# Substitutions in a minibinder against a Legionellales BON domain-containing protein

Our target was a BON domain-containing protein from Legionellales.

Target sequence: MPKCMHFILATALIFVTSTFYASNLREIEQEVSDSVITAKITAKFAESRHLNPLKISIDTEKGIVTLSGYAPDKQAFIDALQIAKNTKGVKAVHAKDLHIKKVNTAFTDAFITAEVETAVLKAKILDDESIPLVGINASTTNGEVTLSGHVKSARSIAAIIKRVNEIPGVKKIVTNLEVQENT

Starting binder sequence: MSEEQFAADERLMAEIEDLAEAARRRGYTVRTEQVPEPGDPNPLITVVTFTSPQGKQRVARVIFRLN

Every verdict on binding came from a computed assessment of the interface, so neither structures nor outcomes were measured.

## L66P

Let's begin near the binder's C-terminus, where proline replaced L66, a loop residue with no lasting target contact. Predicted affinity was essentially unchanged, and the starting sequence remained our working design. The pose shifted, but P66 found no steady partner either. A loop position away from the interface could presumably afford proline's restricted backbone.

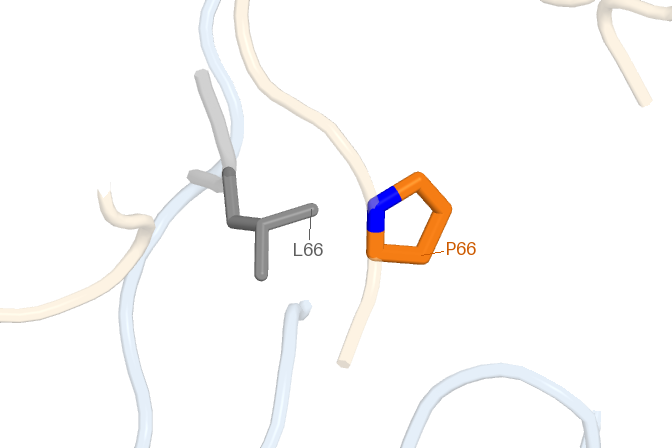
L66P, with the old binder overlaid on the new pose, the old side chain gray and the new orange; target residues, blue in these close-ups, are too distant to appear. Only one of the repeated predictions is pictured each time, with dashes for its possible hydrogen bonds; the text follows the consensus of the predictions, so the two can differ.

## D9F + K56Q

Next came a pair of substitutions. D9, on the binder's first helix, lay against the target's F111, while K56, on its third strand, grazed target L133. The calculation favored the pair, and this became the working design.

In a shifted pose, F9 still met F111, Q56 brushed target L133 and V134, and binder E15 lost its salt bridge to target K122. An aromatic ring is plausibly a better neighbor for F111 than a carboxylate, which is costly to remove from water, although the two substitutions were never separated.

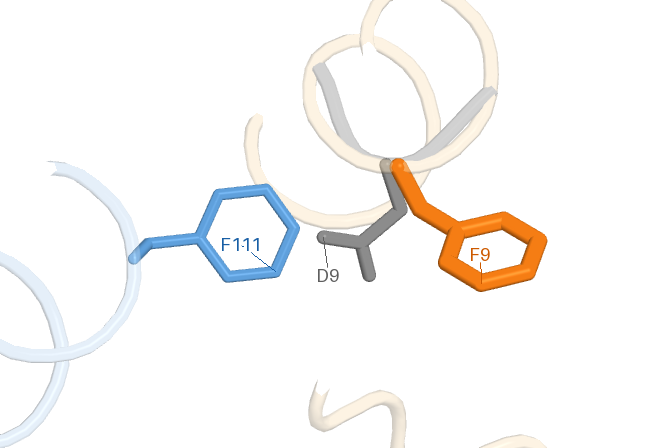
D9F beside target F111, with the old binder overlaid on the new pose.

## E3L + Q5E + A23I

This design altered the first helix in three places. E3 had no steady partner, Q5 rested on target F107, and A23 sat against target I125. Predicted affinity decreased sharply, and the working design stayed as it was.

No reliable pose emerged, so we have no new contacts to read. A charge beside F107 or extra bulk beside I125 could each have contributed.

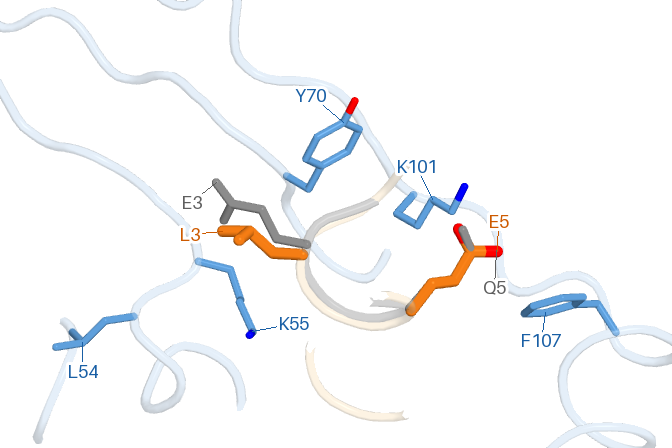
Q5E and E3L placed on the earlier design's pose, with target L54, K55, Y70, K101 and F107.

## I63P

Now consider a proline in the binder's third strand, where I63 only skimmed target F107 and F111. This substitution was computed to be strongly favorable, and it was carried forward.

P63 settled against target A110 and F111. The pose moved as well, bringing binder Q5 onto target A106, I16 onto T118 and Q56 onto V134. Proline often disrupts strands because it lacks a backbone hydrogen bond donor. Here its compact ring may have let the binder sit more snugly along the target helix.

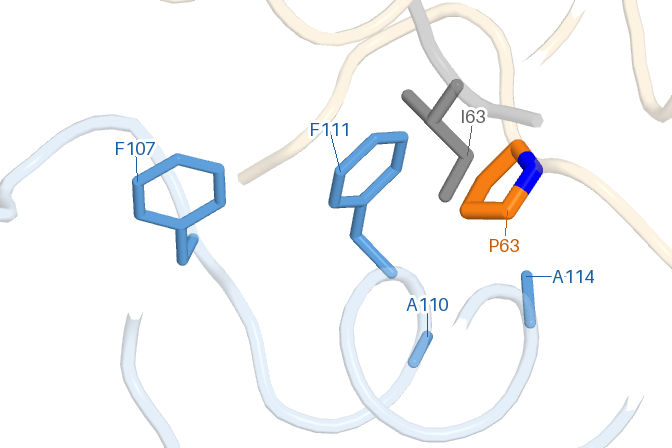
I63P among target F107, A110, F111 and A114.

## E4M + V59T + P63L

Before these substitutions, binder E4 had no regular contact, V59 lightly touched target E117, and P63 lay on A110 and F111. The combination was disfavored by the calculation and was not kept.

M4 remained unengaged, and T59 still just reached E117. In the altered pose, L63 kept A110 but lost F111. That would fit a preference for proline at this position, though the other substitutions may have shared the cost.

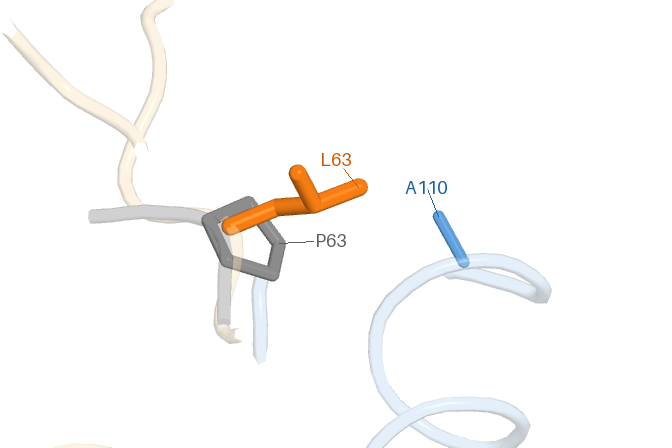
P63L beside target A110, with the old binder overlaid on the new pose.

## E4Y + S52F

Here two aromatic side chains arrived together. One replaced binder E4, which had no stable partner, and the other replaced S52, a second-strand residue at the edge of target L133. Predicted affinity fell steeply, so neither was retained.

The binder could not be placed with confidence, leaving no contacts to explain the loss. Perhaps a large ring did not fit at one of these sites.

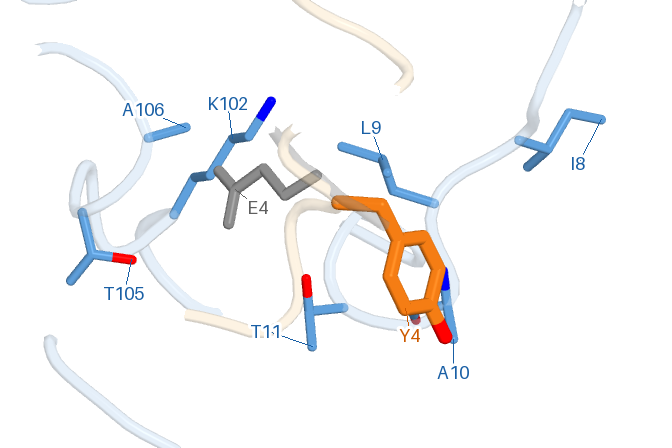
E4Y placed on the earlier design's pose, with target residues including K102, T105 and A106.

## A8V + L66M

Binder A8 sat against target F111, while L66 still had no consistent contact. Changing them to valine and methionine was computed to be unfavorable, and the working design stood.

V8 stayed on F111, and M66 reached target F107. But the pose shifted: binder Q5 left target A106, and binder R58 lost both its salt bridge to E117 and its packing against V120. The new hydrophobic contact apparently did not pay for what was lost elsewhere, which is a reason to look at the whole interface after any substitution.

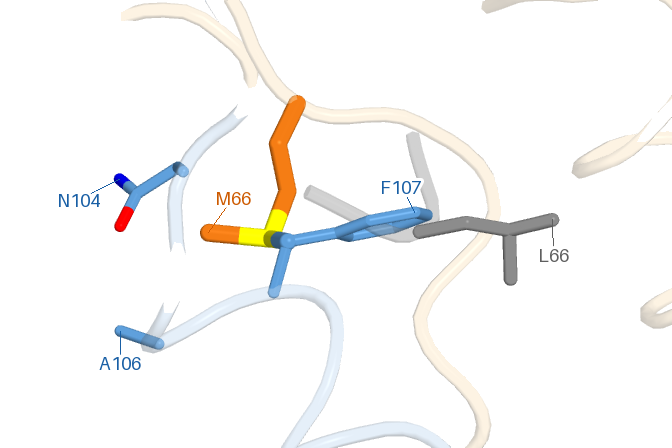
L66M near target N104, A106 and F107, with the old binder overlaid on the new pose.

## Y28F

What about removing just a hydroxyl group? Y28, in a binder loop, leaned on target I125 and L133. The calculation was about indifferent to phenylalanine there, so tyrosine stayed.

After a shift in pose, F28 lay against L133 but no longer against I125. The ring probably did most of the work on this hydrophobic patch, with little help from the hydroxyl.

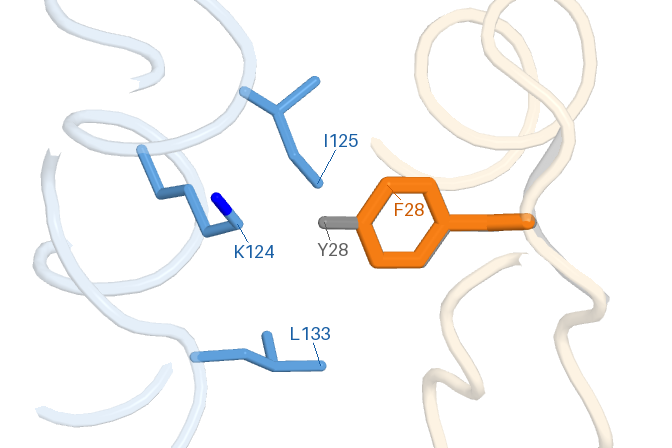
Y28F with target K124, I125 and L133, the old binder overlaid on the new pose.

## Q5E

This time Q5E came alone, putting a negative charge on a binder residue that by now rested against target A106. Predicted affinity decreased, and glutamine was kept.

E5 only grazed target V103. As the pose moved, binder L19 lost target L126, Q56 lost V134 and R58 lost V120. Glutamate and glutamine are nearly the same shape, so the likely cause was the charge or the loss of the amide's hydrogen bond donor.

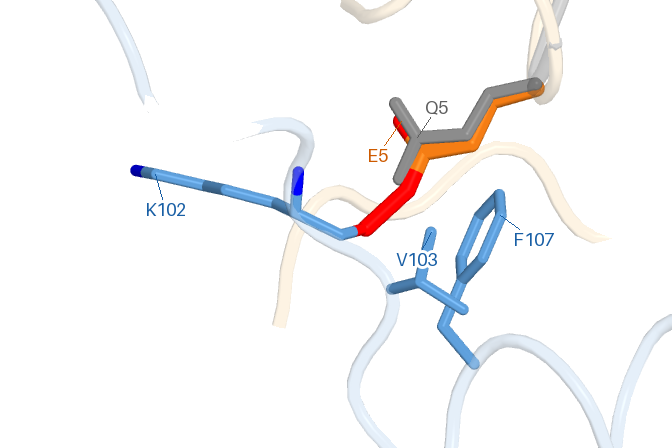
Q5E near target K102, V103 and F107, with the old binder overlaid on the new pose.

## A23K

Farther along the binder's helix, A23 was in light contact with target I125. Lysine at this position was strongly disfavored by the calculation and went no further.

Without a trustworthy pose, we can only infer why. A long, charged side chain may have suited neither the available space nor the hydrophobic I125. The earlier design containing A23I had also fared badly, consistent with a need for something small.

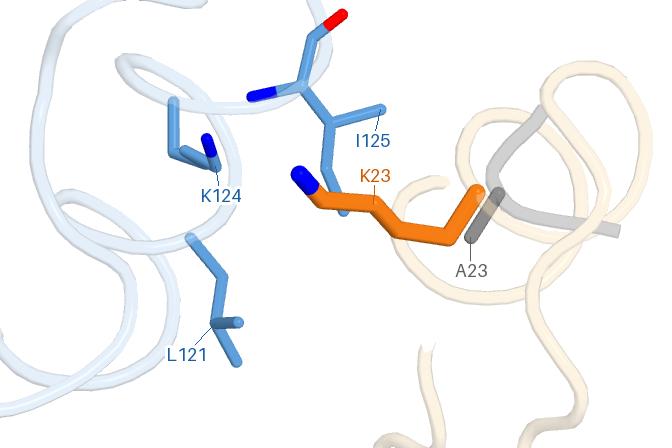
A23K placed on the earlier design's pose, beside target L121, K124 and I125.

## P43L + S52D + R65A

These substitutions all fell on the binder's strands. P43 and R65 had no persistent target contact, and S52 just reached target L133. Predicted affinity increased, and all three entered the working design.

In the new pose, L43 and A65 both lay against target F107, joined by P63. D52 rested on L133, while binder Q5 left target A106. Gathering nonpolar side chains around F107 seems a reasonable explanation, but we cannot credit any single substitution.

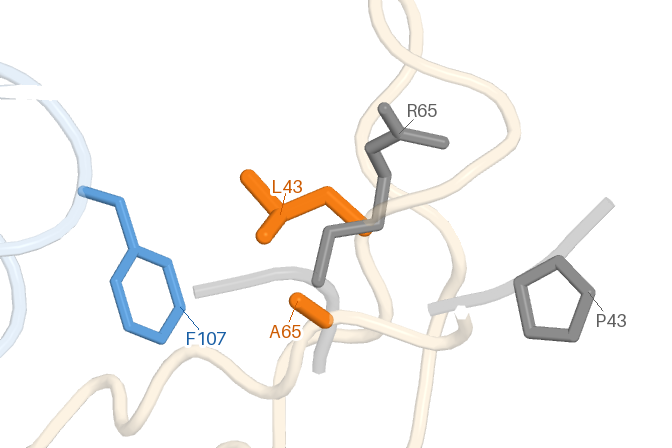
R65A and P43L around target F107.

## A8S + Q56S

Serine then replaced both binder A8, which touched target F111, and Q56, which lay on target V134. The pair was computed to be roughly neutral and was not adopted.

S8 maintained the F111 contact, whereas S56 only brushed L133 and V134. This suggested that close packing at position 56 contributed little, and that position 8 could accept a small polar group.

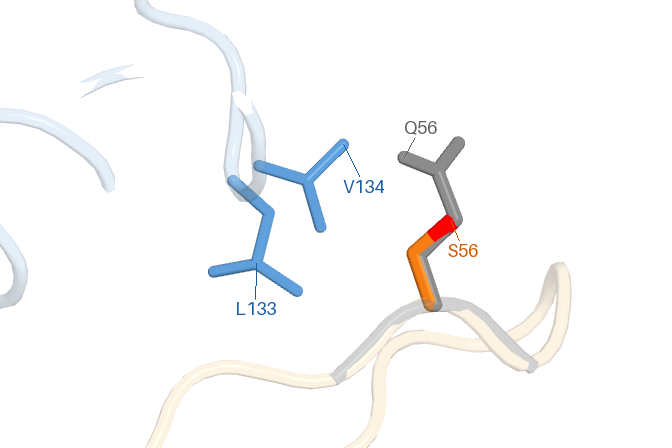
Q56S beside target L133 and V134.

## L12F + Q56E

Binder L12 nestled among target F111, A114, E115 and T118, while Q56 met V134. The calculation heavily disfavored changing them to phenylalanine and glutamate, leaving the working design in place.

F12 lost T118, and E56 lay against both L133 and V134. The pose shifted, and although binder P63 gained target A114, F9 came off F111, L19 off L126 and L43 off F107. The larger ring at position 12 may have pried the surfaces apart, though a cost from the new charge cannot be excluded.

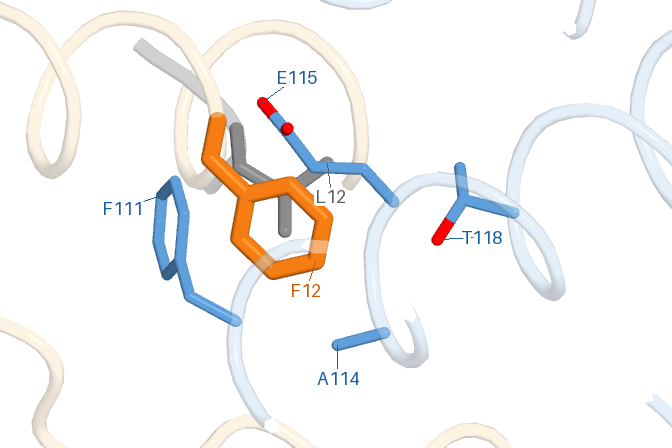
L12F among target F111, A114, E115 and T118, with the old binder overlaid on the new pose.

## A8M + V59I + F64L

In this design, one nonpolar residue replaced another at each site. Binder A8 had rested on target F111, with V59 skimming E117 and F64 skimming F107. Predicted affinity hardly moved, and none of the substitutions was carried forward.

Each new side chain kept its predecessor's contact, but binder F9 lost F111. The longer M8 may simply have taken over some of that packing, for no net gain.

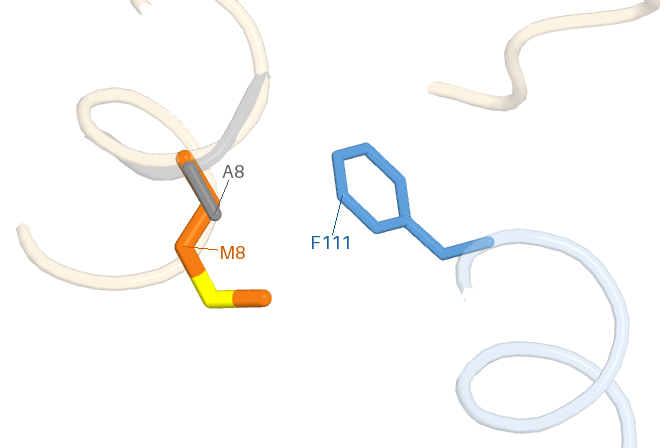
A8M beside target F111.

## E15W + R26Y + R58Y

Here three charged binder residues became aromatic. E15 had by now regained its salt bridge to target K122, and R26 lay against target I125 and hydrogen-bonded to its backbone. R58 formed a salt bridge with target E117, packed against V120, L121, L133 and I136, and hydrogen-bonded to the backbone of L133 and I136.

The set was computed to be highly unfavorable and was dropped. No dependable pose was found. Aromatic rings cannot form those salt bridges and probably could not reproduce the backbone hydrogen bonds, but each substitution's share of the loss remained unknown.

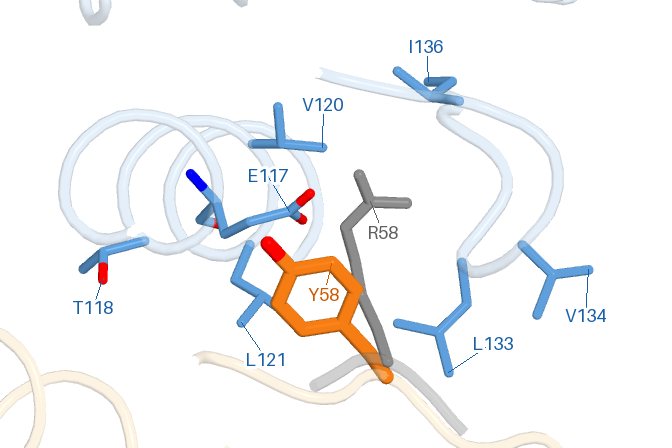
R58Y placed on the earlier design's pose, with target residues including E117, V120, L121, L133 and I136.

## Q56N

Binder Q56, lying against target V134, was shortened by one methylene group. The calculation showed no real preference, and glutamine remained.

N56 rested on the neighboring L133 instead. As with serine earlier, the exact contact made with this target loop seemed to matter little.

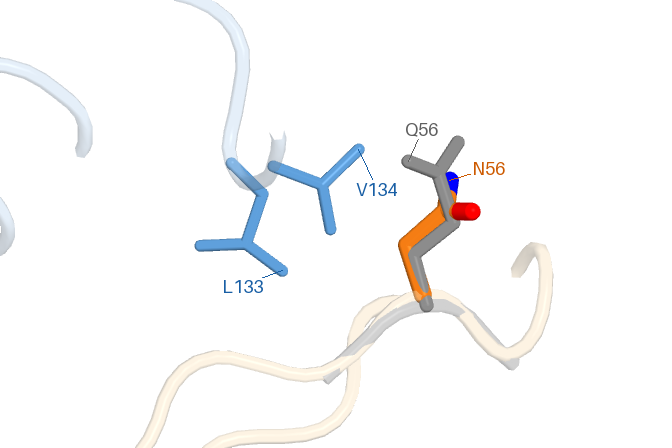
Q56N beside target L133 and V134.

## L12Q

Let's return to binder L12 and its seat among target F111, A114, E115 and T118. With glutamine there, predicted affinity decreased greatly, so leucine was retained.

Of those partners, Q12 kept only E115. In the shifted pose, binder P63 gained target A114, but I16 lost its packing against T118, R26 against I125 and L43 against F107. A polar amide was probably a poor match for this largely nonpolar site. Together with the design containing L12F, this suggested that both leucine's shape and its hydrophobicity mattered.

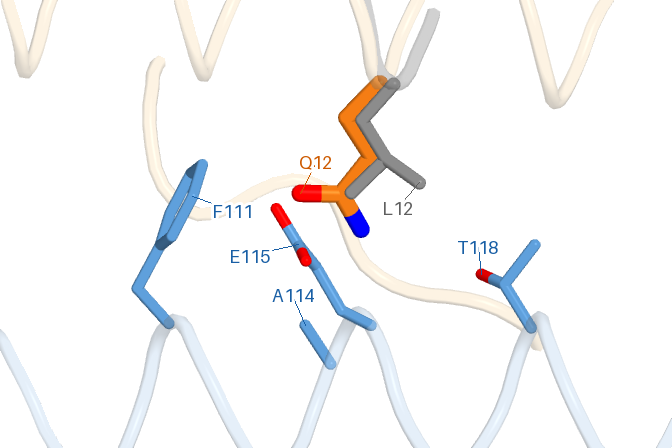
L12Q with target F111, A114, E115 and T118, the old binder overlaid on the new pose.

## D9F + P43L + S52D + K56Q + I63P + R65A

The best design overall carried these six substitutions. Its predicted affinity was far higher than that of the start, and its interface was modelled with confidence.

Final binder sequence: MSEEQFAAFERLMAEIEDLAEAARRRGYTVRTEQVPEPGDPNLLITVVTFTDPQGQQRVARVPFALN

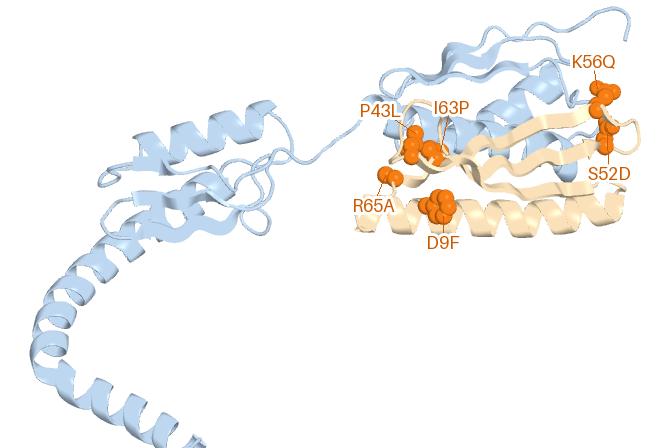
The whole final complex, with the target pale blue, the binder pale orange and side chains that differ from the start as orange spheres.

So what did this target want from a binder? The predictions favored nonpolar cover for the helical face bearing its F107, A110, F111 and A114, supplied by binder A8, F9, L12, L43, V62, P63 and A65. The clearest evidence was for leucine at 12 and proline at 63, each supported by a single substitution with a large effect.

Farther along, the favored design placed binder L19, Y28 and F50 on the hydrophobic patch formed by target L121, I125 and L133. It also matched charges, pairing binder R11 with target E115, E15 with K122 and R58 with E117, while R26 and R58 hydrogen-bonded to the target backbone. Most of these roles were read from the modelled structure and never tested singly.

Binder positions 8 and 56 tolerated several side chains, and position 28 accepted phenylalanine. The predictions argued against glutamine at 12, a negative charge at 5 and lysine in place of the small A23. With less certainty, because the substitutions came in groups, they also argued against large rings at 12 or 52, and against trading the charged side chains at 15, 26 and 58 for aromatic ones.